The target is a PadR family transcriptional regulator from Sulfolobaceae.

Target sequence: MKGERMIILRGLLPVFVSFIIYKRGKRARAADIVKDLQCLYGKPIPKSLVFTTLKRLIRYGVVEKETDGNRTFYILNEDGEVFLIRHIEILKNLNVVIQKVIKEMENNG

Starting minibinder sequence: MSPAEILIEALRADLREIRRIIRARLVNAASFSVFQQFQPINSVLVLIATSEDDRRTARRLGREYDRLFDRWERLPPN

Backbone model:
Amino acid sequence: MKGERMIILRGLLPVFVSFIIYKRGKRARAADIVKDLQCLYGKPIPKSLVFTTLKRLIRYGVVEKETDGNRTFYILNEDGEVFLIRHIEILKNLNVVIQKVIKEMENNG
Amino acid sequence: MSPAEILIEALRADLREIRRIIRARLVNAASFSVFQQFQPINSVLVLIATSEDDRRTARRLGREYDRLFDRWERLPPN
Repeated sequence: MKGERMIILRGLLPVFVSFIIYKRGKRARAADIVKDLQCLYGKPIPKSLVFTTLKRLIRYGVVEKETDGNRTFYILNEDGEVFLIRHIEILKNLNVVIQKVIKEMENNG
Repeated sequence: MSPAEILIEALRADLREIRRIIRARLVNAASFSVFQQFQPINSVLVLIATSEDDRRTARRLGREYDRLFDRWERLPPN
């Protein structure tokens, strides 16, 4: 079971990172993203994990990288907002499945 | 249907969609979101599975997902 909590978090990292950018006005620096993730998770998060996630989000058209002189910003674009909306539906579907599981366990327990 | 069987069927349905996405070479935000739902469901299945058959199935589906995701990531974005 080592790393099971990290595995679950990794599966949701693209969504959490996208949501953090959204909450910061759809524009955020990597340092702020790391800080907000650490607050959410309650433990230190490796910066490399955040950068890997951002690279994926950029590759797949969710996030755009913007350089303003010596500062780098990550921008949640229109497709990224759609990505977040679709993830809300995914979470709703997952919640339905989880509630069925909980109900079965409560009825048998 | 047991709780584990419900999750297994959800994972199988997700893999069918994933295979379709790869065949169509769809590499964008929409197709990425389909991949995103697999790991949370699989993680819950791993935690709640009580039979050896269900645990074996969960691991097999997870390995197939990993192979498909690796293949998909090698496709050019569009």

Every structure and every effect on binding described here is predicted by computation, not measured.

Say we engineer proline in place of Ala29 and arginine in place of Phe32 into the binder. Gain, loss, or no real change in binding?

Prediction: A loss. Both positions lie in the binder's second helix. Neither this variant nor the starting design can be placed reliably on the target, so contacts cannot explain the difference.

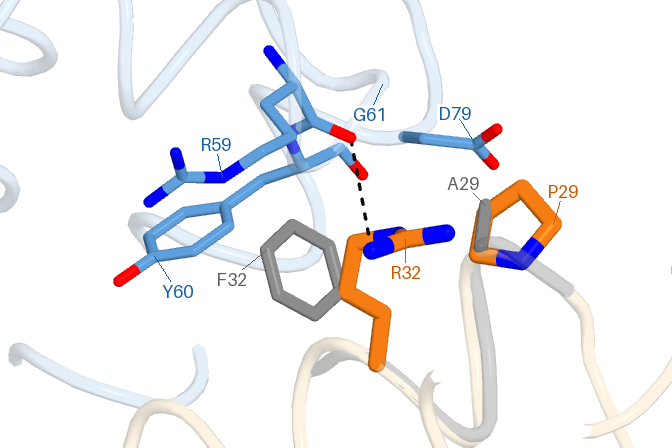
Arginine in place of Phe32 and proline in place of Ala29 near target Arg59, Tyr60 and Asp79, with the old binder overlaid on the new pose (old side chains gray, new ones orange, target residues blue). Throughout, dashed lines are the polar contacts of just the one model drawn; the discussion ignores those that don't recur across predictions.

Would lysine in place of Pro76 make the binder better?

Prediction: Probably not; it looks unchanged. A rigid residue in the binder's tail loop becomes flexible and positively charged, but the binding arrangement stays uncertain. The starting design remains the current lead.

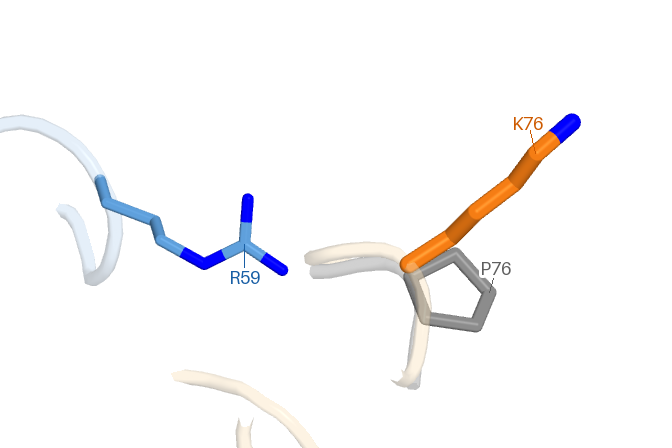
Lysine in place of Pro76, with target Arg59.

Suppose the binder has methionine in place of Ala29, asparagine in place of Phe32 and alanine in place of Gln39. Does it become a poorer binder?

Prediction: Yes, a poorer one. The second helix loses an aromatic ring among these changes, but with no dependable model of the complex, no single replacement can take the blame.

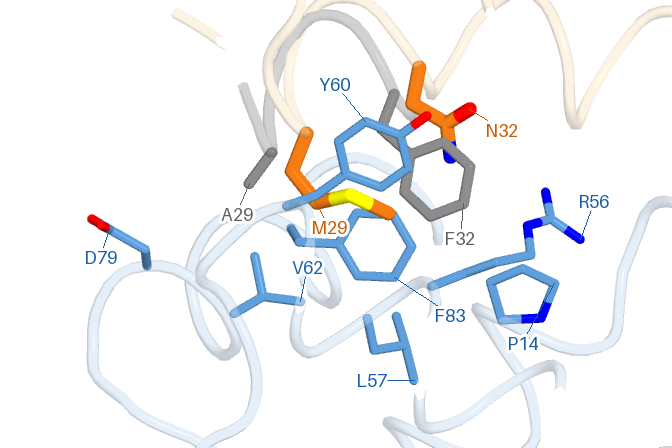
Asparagine in place of Phe32 and methionine in place of Ala29, with target Pro14, Tyr60 and Phe83.

Would methionine in place of Ala29, valine in place of Phe32 and tyrosine in place of Ser33 compromise the binder's hold?

Prediction: Yes, that is likely. Valine keeps position 32 hydrophobic, though it is smaller than phenylalanine and less suited to a helix. Whether that matters is unclear, since the binder's placement is unresolved.

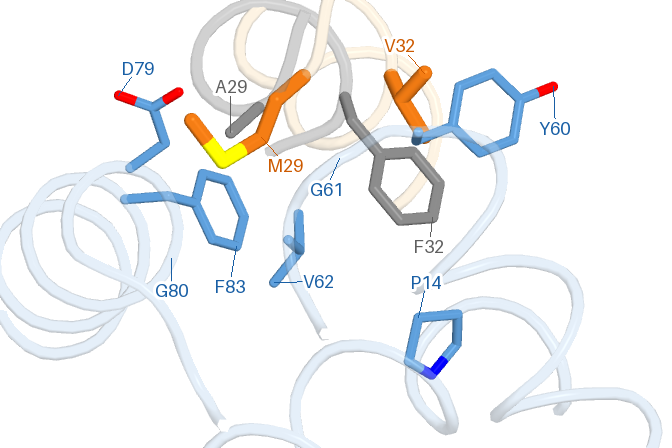
Methionine in place of Ala29 and valine in place of Phe32, with target Tyr60, Val62 and Phe83.

What do arginine in place of Phe32 and aspartate in place of Glu73 do to the binder's affinity?

Prediction: They lower it. The second helix gains a charge and an acidic side chain in the third helix shortens. There are no trustworthy contacts to tell their effects apart.

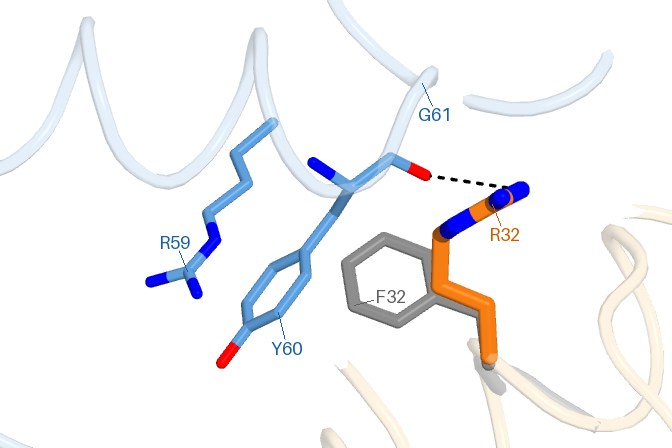
Arginine in place of Phe32 near target Arg59, Tyr60 and Gly61, with the old binder overlaid on the new pose.

Say we give the binder isoleucine in place of Asn28 and tryptophan in place of Ala30. Gain, loss, or little change?

Prediction: A loss. Extra hydrophobic bulk where a loop enters the second helix produces no settled binding arrangement, and the cause of the decline stays open.

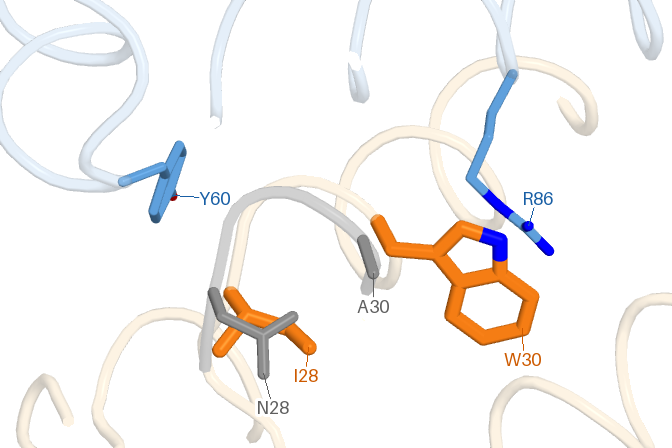
Tryptophan in place of Ala30 and isoleucine in place of Asn28, with target Tyr60 and Arg86.

Would lysine in place of Phe32 and glutamine in place of Phe69 improve the binder?

Prediction: Probably not; it looks worse. The second and third helices each trade an aromatic ring for a polar side chain. The complex is again too uncertain to interpret, and the starting design is still the current lead.

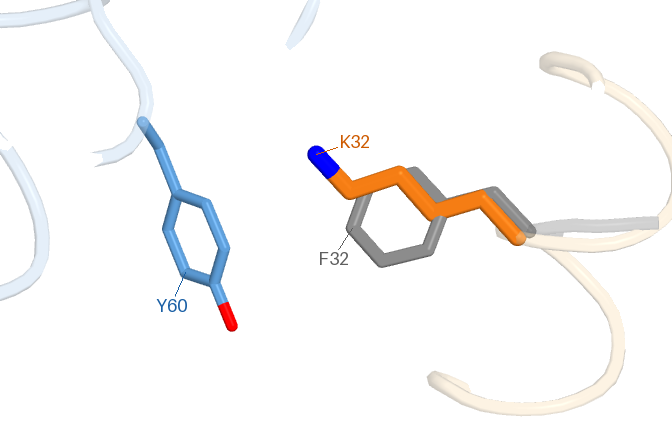
Lysine in place of Phe32 near target Tyr60, with the old binder overlaid on the new pose.

Suppose tyrosine stands in place of Phe32 and aspartate in place of Leu75. Is this a poorer binder?

Prediction: No, a better one. A credible complex now emerges. Binder Tyr32 rests against target Tyr60 and Phe83, while the backbone of Asp75, in the tail loop, hydrogen-bonds to target Arg59. A ring plausibly suits those aromatic neighbours, although this variant alone cannot divide the credit. Both replacements go into the current lead.

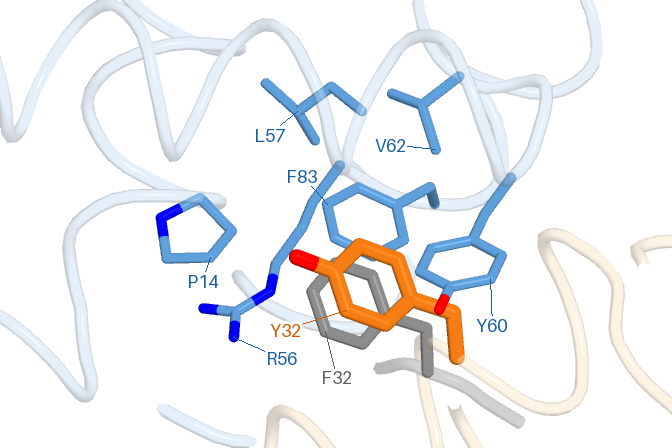
Tyrosine in place of Phe32, with target Pro14, Arg56, Tyr60 and Phe83.

Would lysine in place of Leu7 and serine in place of Ala29 compromise the binder's hold?

Prediction: Yes, probably severely. In the current lead, Leu7 of the first helix touches target Val97, and Ala29 shares a backbone-to-backbone hydrogen bond with target Tyr60. The variant has no dependable placement. A charge beside valine or a polar group at a close backbone approach could each be responsible.

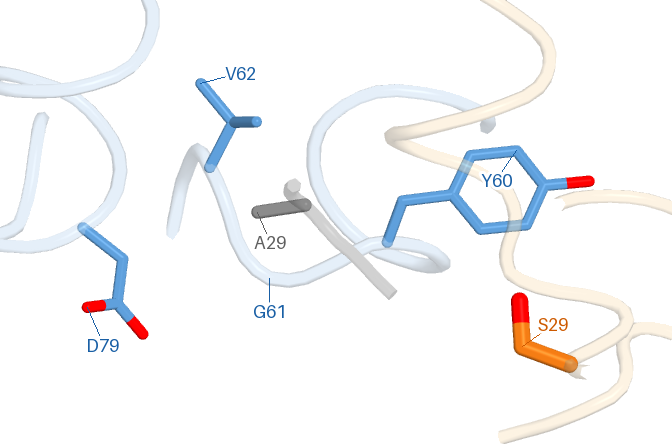
Serine in place of Ala29 near target Tyr60, Gly61 and Asp79, with the variant overlaid on the earlier pose.

What happens to affinity when the binder has phenylalanine in place of Leu47 and glutamate in place of Phe69?

Prediction: It falls. Leu47, in the second helix, has no persistent target contact, whereas Phe69 lies against target Arg56. Glutamate might seem a natural partner for arginine, yet the binding arrangement becomes uncertain. The ring may offer better packing, or the larger residue at 47 may disturb the binder itself.

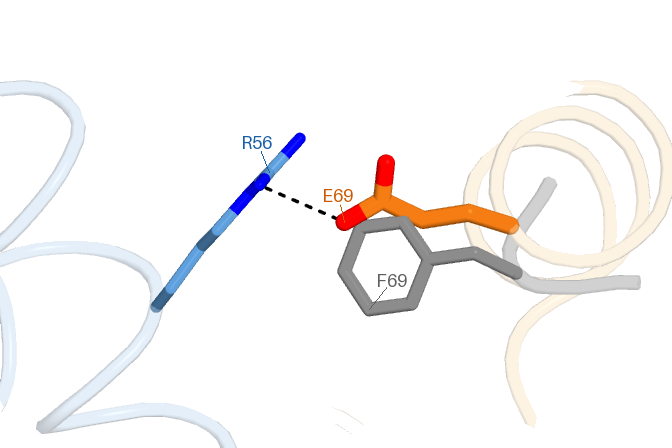
Glutamate in place of Phe69, with target Arg56.

Say we put aspartate in place of the binder's Ala29. Gain, loss, or no real change?

Prediction: A large loss. Alanine's backbone bonds to that of target Tyr60, but with aspartate the binder can no longer be placed reliably. Backbones this close probably leave little room for a larger side chain, especially a charged one that needs water around it. That fits the earlier declines involving proline, methionine and serine here, though those came with other replacements.

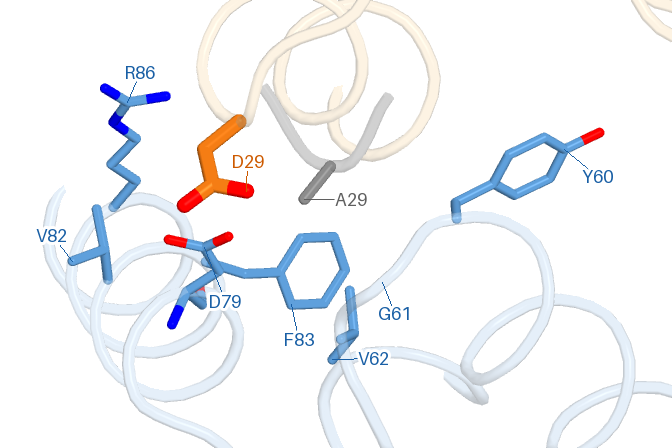
Aspartate in place of Ala29 near target Tyr60, Asp79 and Phe83, with the variant overlaid on the earlier pose.

Would glutamine in place of Tyr32 and leucine in place of Ser33 make the binder better?

Prediction: Probably not; it looks far worse. Tyr32 meets target Tyr60 and Phe83, while Ser33 touches that same Phe83 and hydrogen-bonds through its backbone to target His87. With both replaced, no convincing complex remains. Lost aromatic packing, crowding by leucine, or both may be the cause.

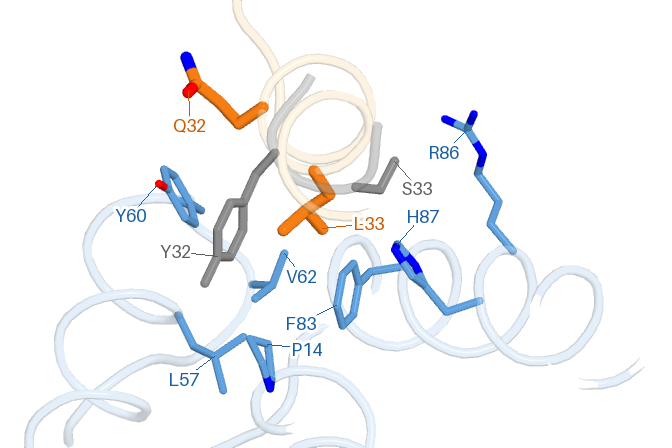
Glutamine in place of Tyr32 and leucine in place of Ser33, with target Tyr60, Phe83 and His87.

Suppose valine sits in place of Gln36. Does the design become a poorer binder?

Prediction: No, a much better one. From the second helix, valine touches the same target residues as glutamine: Pro14, Phe83 and His87. Nearby, binder Ser33 gains a hydrogen bond to target His87. A compact hydrocarbon probably suits this ring-lined patch better than an amide, which is costly to bury without polar partners. Val36 joins the current lead.

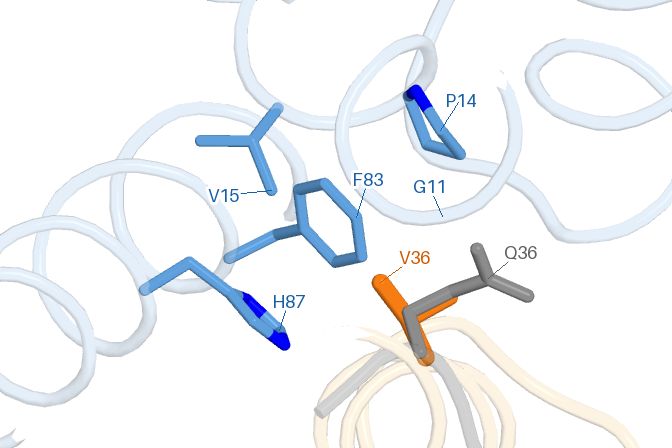
Valine in place of Gln36, with target Pro14, Phe83 and His87.

Would histidine in place of Leu7 and methionine in place of Asn28 weaken the binder's hold?

Prediction: Yes, probably by a lot. Position 7 leaves target Val97 for Val101 and a hydrogen bond to Glu104, while loop position 28 loses its glancing contact with target Tyr60. The binder shifts, gaining contacts from its Pro3 and Ala4 to target Glu104 and Met105, and a hydrogen bond from Tyr32 to the backbone of target Gly11. These apparently cannot compensate as binder Val27 and Ala29 let go of target Tyr60, and Ser33 of target Phe83.

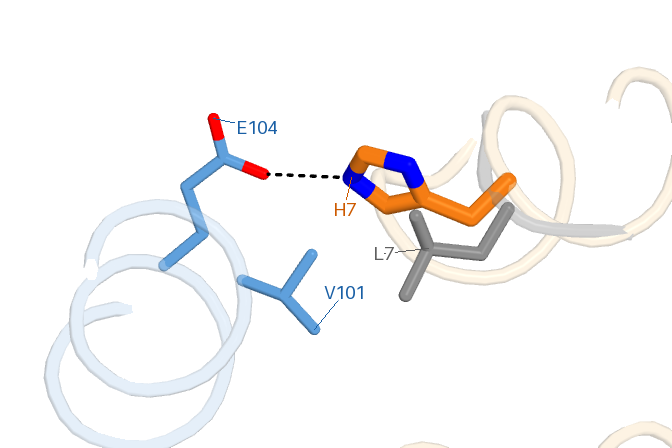
Histidine in place of Leu7 near target Val101 and Glu104, with the old binder overlaid on the new pose.

What does phenylalanine in place of the binder's Tyr32 do to affinity?

Prediction: It lowers it. The ring still meets target Tyr60 and Phe83, and also reaches Pro14. Because only the hydroxyl is removed, this reversal shows that the predictions favor tyrosine itself, although the contacts do not reveal why.

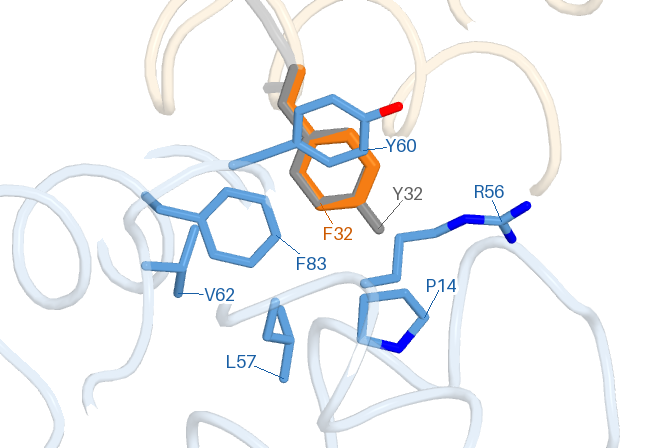
Phenylalanine in place of Tyr32, with target Pro14, Tyr60 and Phe83.

Say we build the binder with phenylalanine in place of Val36. Gain, loss, or much the same?

Prediction: A large loss. The ring keeps contact with target His87 but exchanges Pro14 and Phe83 for Leu12, Val15, Ile90 and Leu91. The binder moves, bringing Tyr32 against target Gly11 and Val15. Its Ala29 and Ser33 lose their backbone hydrogen bonds to target Tyr60 and His87. Phenylalanine seems too bulky for the space valine fills, so being hydrophobic is not enough.

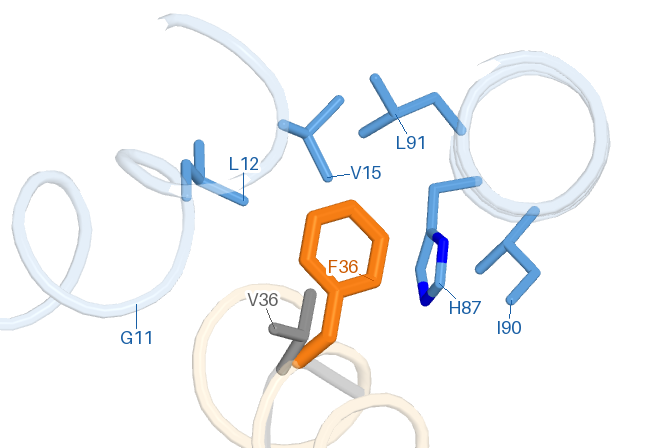
Phenylalanine in place of Val36 near target Leu12, Val15 and His87, with the old binder overlaid on the new pose.

Would leucine in place of Pro40 and valine in place of Pro77 improve the binder?

Prediction: Probably, yes. Pro40 touches only target Leu12, whereas leucine also reaches Gly11, His87 and Leu91, and restores a backbone amide hydrogen that may steady the second helix. In the tail, Val77 meets target Arg59 and Tyr60, where proline had no lasting partner. Either replacement could drive the gain, which comes even though binder Ser33 loses its contact with target Phe83 and its added bond to His87. Both enter the current lead.

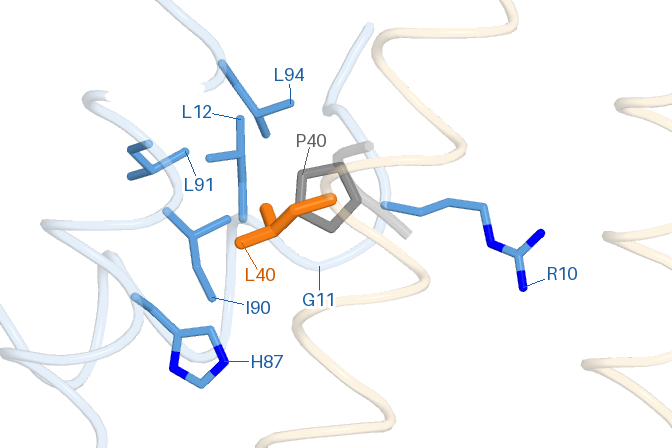
Leucine in place of Pro40, with target Gly11, Leu12, His87 and Leu91.

Suppose the binder carries glycine in place of Ser43, phenylalanine in place of Trp72 and glutamine in place of Asp75. Is it a poorer binder?

Prediction: No, a better one. In the second helix, Ser43 leans on target Leu9 and bonds to the backbone of Arg10; glycine merely grazes Leu9. In the third, Phe72 keeps tryptophan's contact with target Tyr60. Gln75 bonds through its backbone to target Arg59, which Asp75 by now only brushes. Binder Glu73 and Val77 lose their links to target Tyr60. These mixed changes do not clearly explain the gain, and all three replacements are kept.

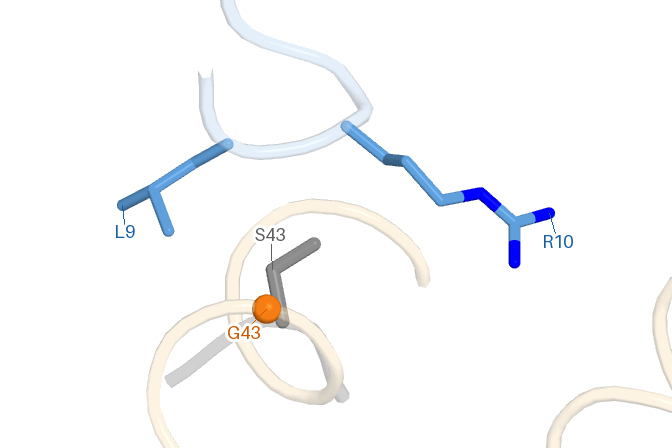
Glycine in place of Ser43, with target Leu9 and Arg10.

This last variant is the best design overall, predicted to be far better than the start and to form a well-defined interface. It carries Tyr32, Val36, Leu40, Gly43, Phe72, Gln75 and Val77.

Final sequence: MSPAEILIEALRADLREIRRIIRARLVNAASYSVFVQFQLINGVLVLIATSEDDRRTARRLGREYDRLFDRFERQPVN

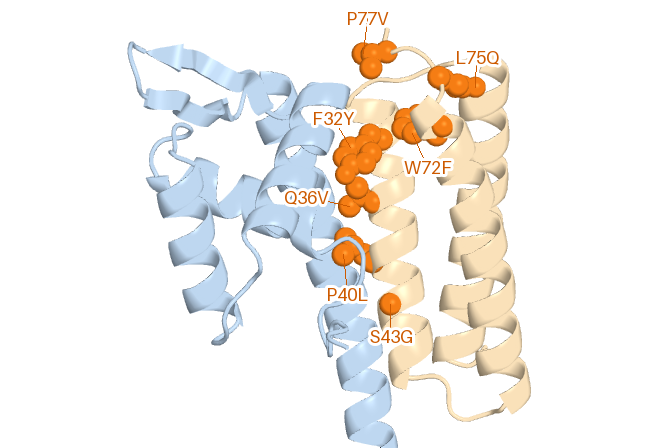
The final complex, with the target pale blue, the binder pale orange and side chains that differ from the start as orange spheres.

So what does this target want from a binder? The predictions favor a second helix with carefully sized side chains: alanine at 29 beside the backbone of target Tyr60, tyrosine at 32 against target Tyr60 and Phe83, and compact valine at 36 against target Pro14, Phe83 and His87. Single replacements support each of these. Leucine at 40, reaching target Leu12 and Leu91, has support only in combination.

Around that core, the modelled binder lays hydrophobic Leu7, Ile41, Val44 and Ile48 along the target's Leu94, Val97, Ile98 and Val101. Its acidic Asp66 and Glu73 form salt bridges with target Arg10 and Arg56, its aromatic Phe69 and Phe72 meet target Arg56 and Tyr60, and its tail engages target Arg59.

The predictions disfavor aspartate at 29, giving up tyrosine at 32, and an amide or bulky ring at 36. Less certainly, they disfavor polar replacements at 7 and 69. They also weigh against new contacts that come at the price of pulling the binder's backbone away from target Tyr60.